# Sequence changes in a minibinder against an actinomycete helix-turn-helix protein

The target was a helix-turn-helix protein from Actinomycetes, or possibly one domain of it. The binder was a 63-residue miniprotein.

Target sequence: MARSQEPSHSPTLRARRLALELTRRREVAGLSRDEVSQRLEWSSSTLFRIETGRSKPQPRSVRELLDLYGVTGAEKDGLIQLARDARKPGWWHSFRDVLPNPYEVYIGLEAGAATIRTFEPIMVPGLLQTADYARAMIRGGPQEMDPDEIERRVQVRMARQEILGRADRPRLWAVMDEAALHRRVGGDEIMRGQLHHLVETAERGRTTIQVVSFGAGAHAGTTGPFVILDFPEPTDPDVVYLETIPEGLYLDGAKDVSSFMLAFDRLRAAALHPDDSVALIQRVADATK

Starting binder: QEYKVYDDQQLRYIAMPHFAHVENPDSAADREQVVQHAADEYKLSPASKERVRELFEELYAAR

Here is the predicted structure of the unmutated complex.
């Protein structure tokens, strides 16, 4: 399953961009959400979901908004085209039955990212997992699943990784706690294969992998795993994703992003140098028999 | 109706981005509308919704 969607062409990223632009245009026009909803005879929640990126408006609805806001010409045409592009299905569309909504949104944002910074305290980051490791992790998760659902979720995990093979691939910077190397997910053979995969990936030079060793003691990641995404266009705001129970959480306010960026910077400063990290991973792989 | 359970720090992470979507922060009605949107999106229990409402008041006061 080849995904060919460029970062700047992610439908999820385009929907987010459209939401920001429509909000700005309404504010410039001096109209409240209630005034717009009343004039267009929309439900009170419809415009909110459009402006927050939670729904993808049809181009006709965008035209109605832009006409009301007084936007004309090439600017109007460009925003209507953005609405069309935002509605194109991503590769994950065929997996919607196994994708909770927050995770589906994450996958769409991930597909459009320029840089992915990830911290994982107890497992290998999903973008770096082998299929066998992913299967073992999913099977061991909190929900009972039949074998077909497990395999579909593995397929999603593997399809996500195709972004790393594109010409415009994102930079991936992964920091792991050393604990993640020692949990024998799937048993010794599967875990050894996973550790070898990390070494091979790091040696290709396209992904930075660092490990915070046990010897470093307490570190800035004690609150749990997180991901920071940034995007090719500077006007697309950075976002933090927290993968947690019961639901993944999104933070995109400047203060929150800055706090997590600082935490990530402190984590990579506490981590072993990339070369030493790879050497540690190799040693653990050699000891896994 | 099935509610999801969040700890207080998670509720803060829900409240802060949602508060940014409040159109007129001086309007209690506008704040409550967005509290309701957050509760719907994250399936908040009535107690968690009330906690988000309290966090909105803190964010409003800190302006």
């Amino acid at each position: 399953m080849a995904r060919s969607q460029e970062p700047s062409h992610s439908p999820t990223l385009r929907a987010r961009r459209l939401a920001l632009e429509l909000t700005r245009r309404r504010e410039v026009a001096g109209l409240s959400r209630d005034e717009v909803s009343q004039r267009l005879e929309w439900s009170s929640s419809t415009l909110f979901r459009i402006e927050t990126g939670r729904s993808k408006p049809q181009p006709r609805s965008v035209r109605e908004l832009l006409d009301l806001y007084g936007v004309t010409g090439a600017e109007k045409d460009g925003l209507i085209q953005l609405a069309r592009d935002a509605r194109k299905p991503g590769w994950w569309h065929s997996f919607r039955d196994v994708l909770p909504n927050p995770y589906e949104v994450y996958i769409g944002l991930e597909a459009g990212a320029a840089t992915i910074r990830t911290f994982e305290p107890i497992m290998v980051p999903g973008l770096l997992q082998t299929a066998d490791y992913a299967r073992a992790m999913i099977r061991g998760g909190p929900q009972e699943m039949d074998p077909d659902e497990i395999e579909r979720r593995v397929q999603v995990r593997m399809a996500r990784q195709e972004i790393l093979g594109r010409a415009d691939r994102p930079r991936l910077w992964a920091v792991m706690d050393e604990a993640a190397l020692h949990r024998r997910v799937g048993g010794d053979e599967i875990m050894r294969g996973q550790l070898h995969h990390l070494v091979e990936t790091a040696e290709r030079g396209r992904t930075t992998i660092q490990v915070v060793s046990f010897g470093a003691g307490a570190h800035a990641g004690t609150t749990g795993p997180f991901v920071i995404l940034d995007f090719p266009e500077p006007t697309d705001p950075d976002v933090v994703y927290l993968e947690t129970i019961p639901e993944g959480l999104y933070l995109d306010g400047a203060k929150d992003v800055s706090s997590f960026m600082l935490a990530f910077d402190r984590l990579r400063a506490a981590a072993l140098h990339p070369d030493d990290s790879v050497a540690l991973i190799q040693r653990v792989a050699d000891a896994t028999k | 109706q099935e509610y999801k359970v969040y700890d207080d720090q998670q509720l803060r992470y829900i409240a802060m981005p949602h508060f940014a979507h409040v159109e007129n922060p001086d309007s209690a009605a506008d704040r409550e509308q967005v509290v309701q949107h957050a509760a719907d999106e994250y399936k908040l229990s009535p107690a968690s919704k009330e906690r988000v409402r309290e966090l909105f008041e803190e964010l409003y006061a800190a302006r």

The site joined two parts of the target chain. One ran from R26 to R54 and set charged and polar side chains around F48. The other, mainly L242 to F260, offered a loop and strands bearing the hydrophobic L242, L249 and L251. The binder faced them with two helices and neighbouring loops. All structures and outcomes here were computed, and none was tested by experiment.

## H37F

The first variant, H37F in binder helix 2, performed about as well as the starting design in silico. The histidine had rested against target S45 and F48, and the phenylalanine kept those contacts while also reaching S44. Either ring appeared to suit this spot, and the change was not kept.

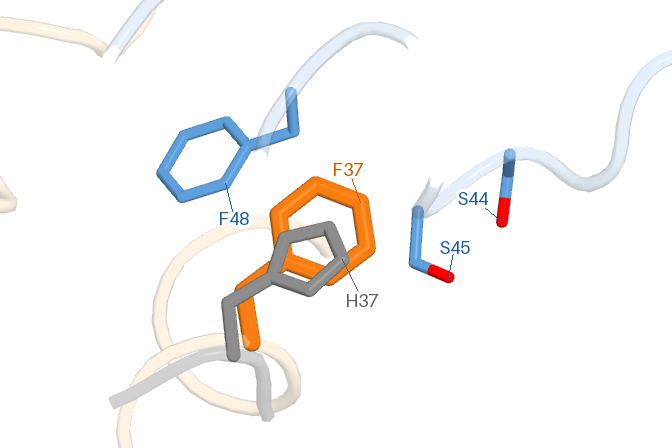
H37F beside target S44, S45 and F48, with the old side chain in gray, the new one in orange and target residues in blue. Only one of the repeated predictions is pictured each time, with dashes for its possible hydrogen bonds; the discussion ignores those that don't recur across predictions.

## P17I

P17I, in helix 1, lowered the predicted affinity. The proline had lain against target L251, but with isoleucine the binder could not be placed reliably. A bulkier, branched side chain may have fitted poorly so close to the target strand. The proline stayed.

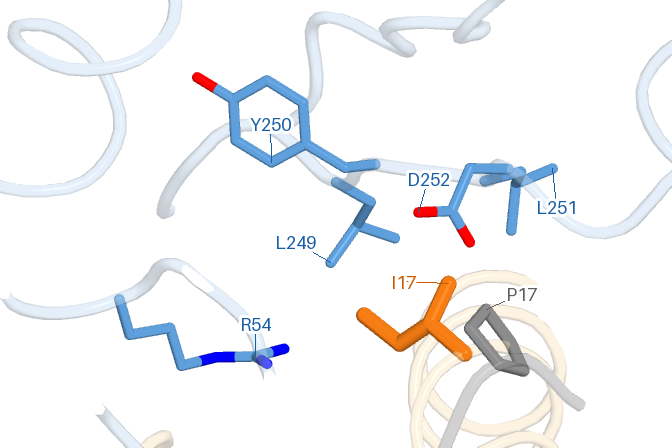
P17I near target R54 and L249 to D252.

## H37D/Y42M

With H37D/Y42M, both in helix 2, the binder was far less likely to bind than the starting design, by the model. Binder H37 had contacted target S45 and F48, and binder Y42 had contacted E247 and L249. The variant gave no dependable binding arrangement. A carboxylate beside F48 or the loss of the tyrosine ring could each have been costly, but their effects could not be separated. Both changes were dropped.

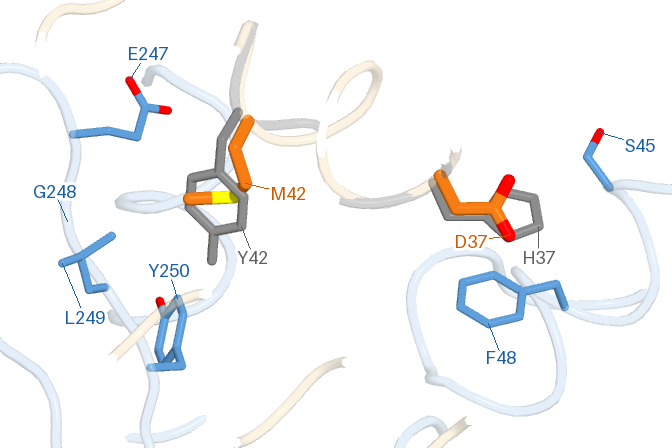
H37D/Y42M laid onto the earlier design's pose, with target S45, F48 and E247 to Y250.

## K4Y

K4Y, in the binder's N-terminal loop, underperformed the starting design in silico. The lysine had touched target P246 and formed a salt bridge with E247, whereas the variant's position on the target was uncertain. Tyrosine has no positive charge to pair with a glutamate, a plausible reason for the decline. K4 was retained.

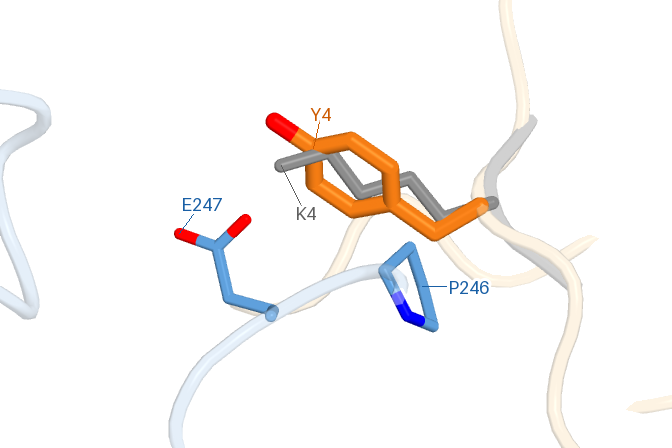
K4Y laid onto the earlier design's pose, beside target P246 and E247.

## E23D/H37F

Combining E23D, in the loop between the helices, with H37F raised the predicted affinity. Like the glutamate, D23 formed a salt bridge with target R26, lay against S32 and R33, and hydrogen-bonded to the R33 backbone. Binder F37 again added S44 to its contacts with S45 and F48, and binder H18 now met F48.

Since H37F alone had been neutral, the gain presumably came from E23D or from the pairing. The shorter aspartate might hold the same partners with less flexibility, though the contacts did not settle this. The variant became the best design so far.

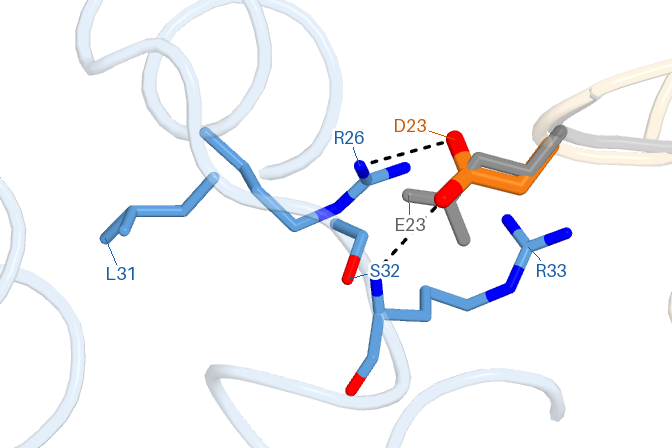
E23D with target R26, L31, S32 and R33.

## H18F

Adding H18F in helix 1 gave a variant that outperformed E23D/H37F in silico. Where the histidine had leaned on target F48, the phenylalanine lay against both F48 and R54. Its larger, nonpolar ring probably covered the aromatic neighbour and the long arginine side chain better. H18F was carried forward.

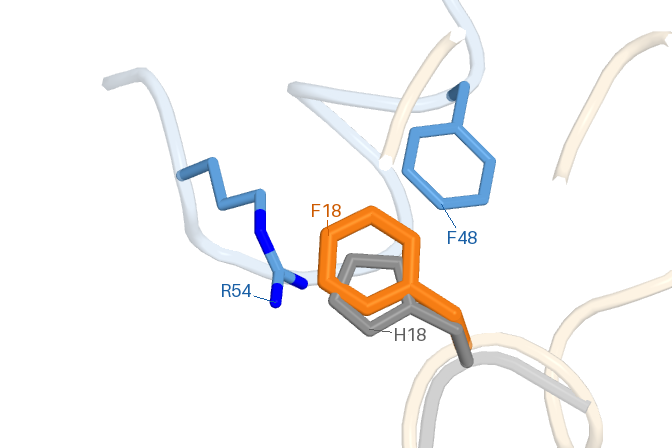
H18F next to target F48 and R54.

## Y42R

Predicted affinity fell far below that of the best design so far with Y42R in helix 2. The tyrosine had sat against target E247 and L249, and the arginine variant yielded no trustworthy complex. Although arginine could in principle pair with E247, the ring's contact with L249 may have mattered more, which would also fit H37D/Y42M. Y42 stayed.

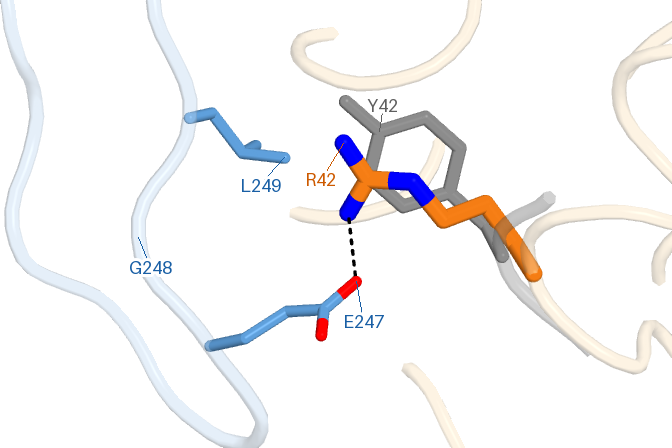
Y42R beside target E247, G248 and L249.

## D23G

The loop change D23G made binding much less likely, by the model. The aspartate's salt bridge to target R26 and hydrogen bond to the R33 backbone both disappeared, leaving glycine only grazing R33. The loop had probably lost an anchor and may also have become more flexible. The change was rejected.

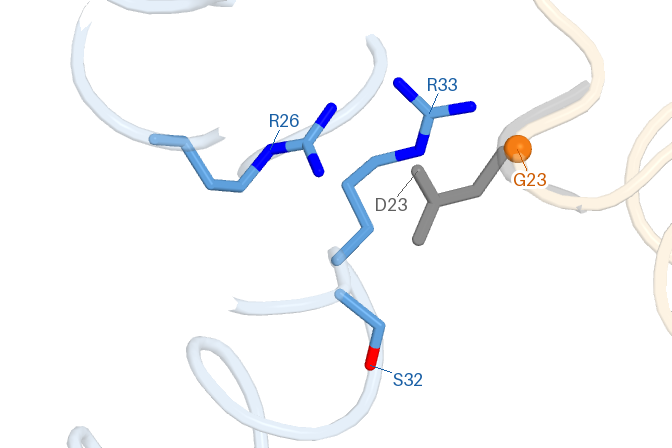
D23G with target R26, S32 and R33.

## Q33S

Q33S, in helix 2, underperformed the best design so far in silico. The glutamine had made only marginal contact with target D34 and S44, and the shorter serine made none consistently. Reach may have mattered, but such faint contacts explained little. Q33 was kept.

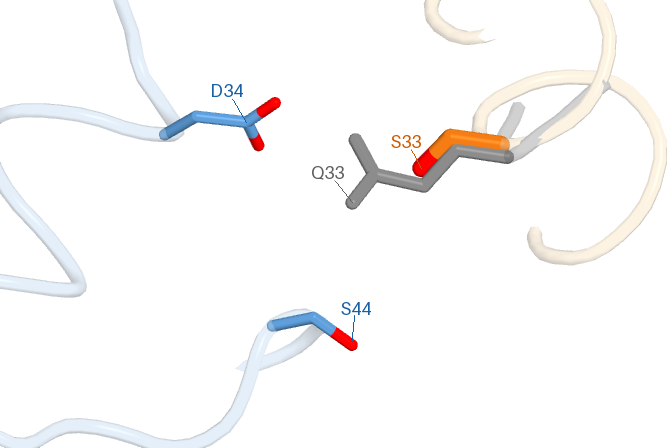
Q33S near target D34 and S44.

## E41D

Predicted affinity was essentially unchanged by E41D in helix 2. The glutamate had lain along target R54 and formed a salt bridge with it. The aspartate gave up that packing but paired with both R49 and R54. Negative charge seemed to matter more than length here, and E41 remained.

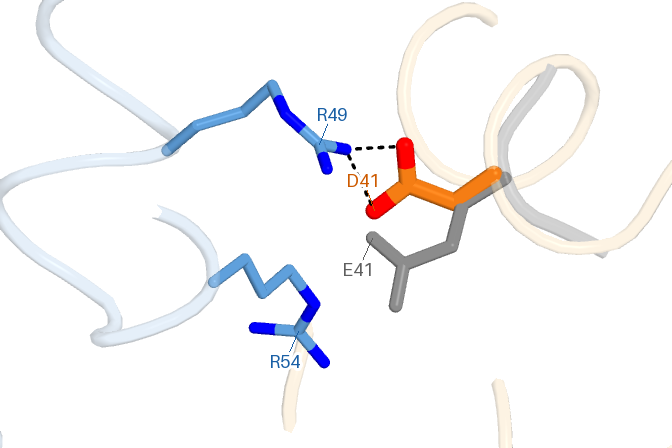
E41D with target R49 and R54.

## D23H

The loop variant D23H fell far short of the best design so far in silico. Aspartate had engaged target R26 and the R33 backbone, while with histidine no convincing placement emerged. Together with D23G, this suggested that the position needed a carboxylate. The aspartate was retained.

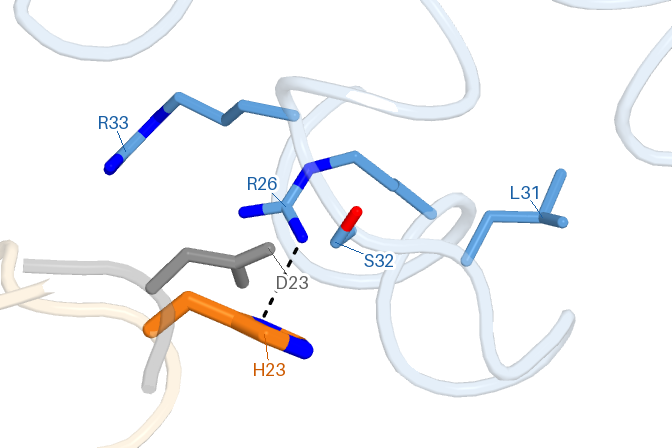
D23H with target R26, L31, S32 and R33.

## P17S

P17S, in helix 1, made the binder far more likely to bind, by the model. In the best design so far, the proline had only brushed target Y250 and L251. Serine settled against L249 and hydrogen-bonded to the Y250 backbone. A small polar side chain probably suited the exposed strand backbone, and removing proline may also have eased the helix.

Other contacts shifted too. Binder Q10 exchanged its hydrogen bond with target T244 for one to that residue's backbone and came against I245, while binder Y13 gained a hydrogen bond to T223. Binder K4 and Y6 lost contact with P246. P17S was carried forward.

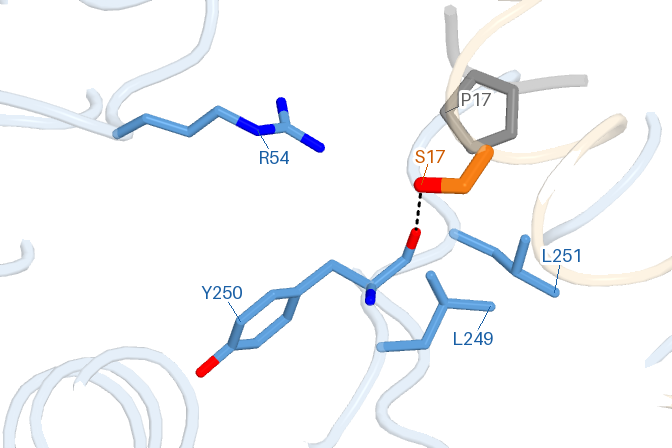
P17S beside target R54, L249, Y250 and L251.

## S17Y

S17Y sharply lowered the predicted affinity relative to the serine design. The tyrosine contacted target L249 and Y250 but lacked the backbone hydrogen bond. Binder Y13 lost T223 and I245, and binder M16 lost L251, although binder Y42 gained contact with E247. As with isoleucine, extra bulk probably kept helix 1 from seating closely. Serine stayed.

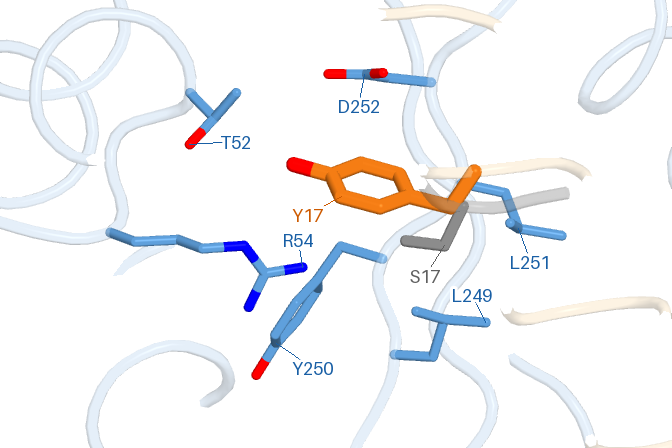
S17Y among target T52, R54 and L249 to D252.

## Y13L

Y13L, in helix 1, came out about level with the best design so far in silico. Leucine kept target L242 and I245 and added T244, but lost F260 and the hydrogen bond to T223. Binder I14 gained contacts with I245 and L249, which may have compensated. The change was not adopted.

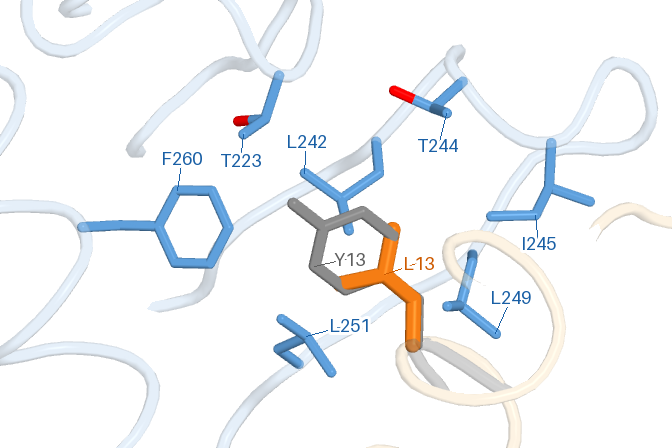
Y13L with target T223, L242, T244, I245 and F260.

## The final design

The best design overall was P17S/H18F/E23D/H37F. It had a confidently modelled interface and far higher predicted affinity than the start.

Final binder: QEYKVYDDQQLRYIAMSFFAHVDNPDSAADREQVVQFAADEYKLSPASKERVRELFEELYAAR

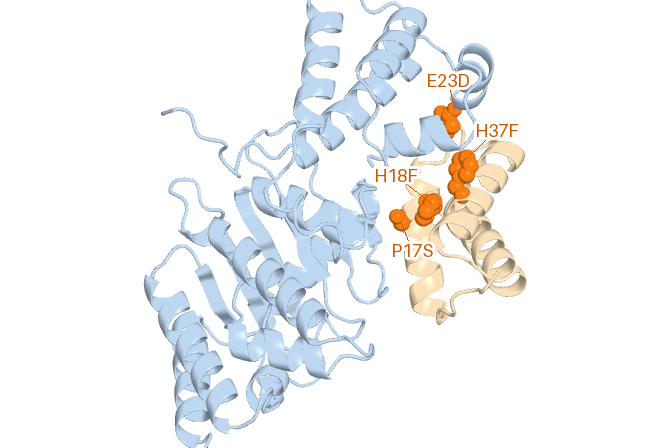
The final complex, with the target in pale blue, the binder in pale orange and side chains that differ from the start as orange spheres.

## What the predictions favored

Along the target's strands, the predictions favored a small hydrogen-bonding residue at binder position 17, where serine reached the Y250 backbone. Hydrophobic contacts surrounded it: tyrosine or leucine at binder position 13 against target L242 and I245, and tyrosine at position 42 against L249.

Target F48 was covered by binder F18, H21, V34 and F37. Phenylalanine was preferred to histidine at position 18, while either served at 37. Acidic binder residues suited the target's arginines, with aspartate at 23 facing R26 and either acid at 41 facing R54. Lysine at binder position 4 complemented target E247, and glutamine at 33 reached D34 in the final model.

The predictions argued against bulky side chains at binder position 17, losing the acid at 23, and replacing the ring at 42. Less strongly, they disfavored removing the positive charge at 4 or shortening the side chain at 33.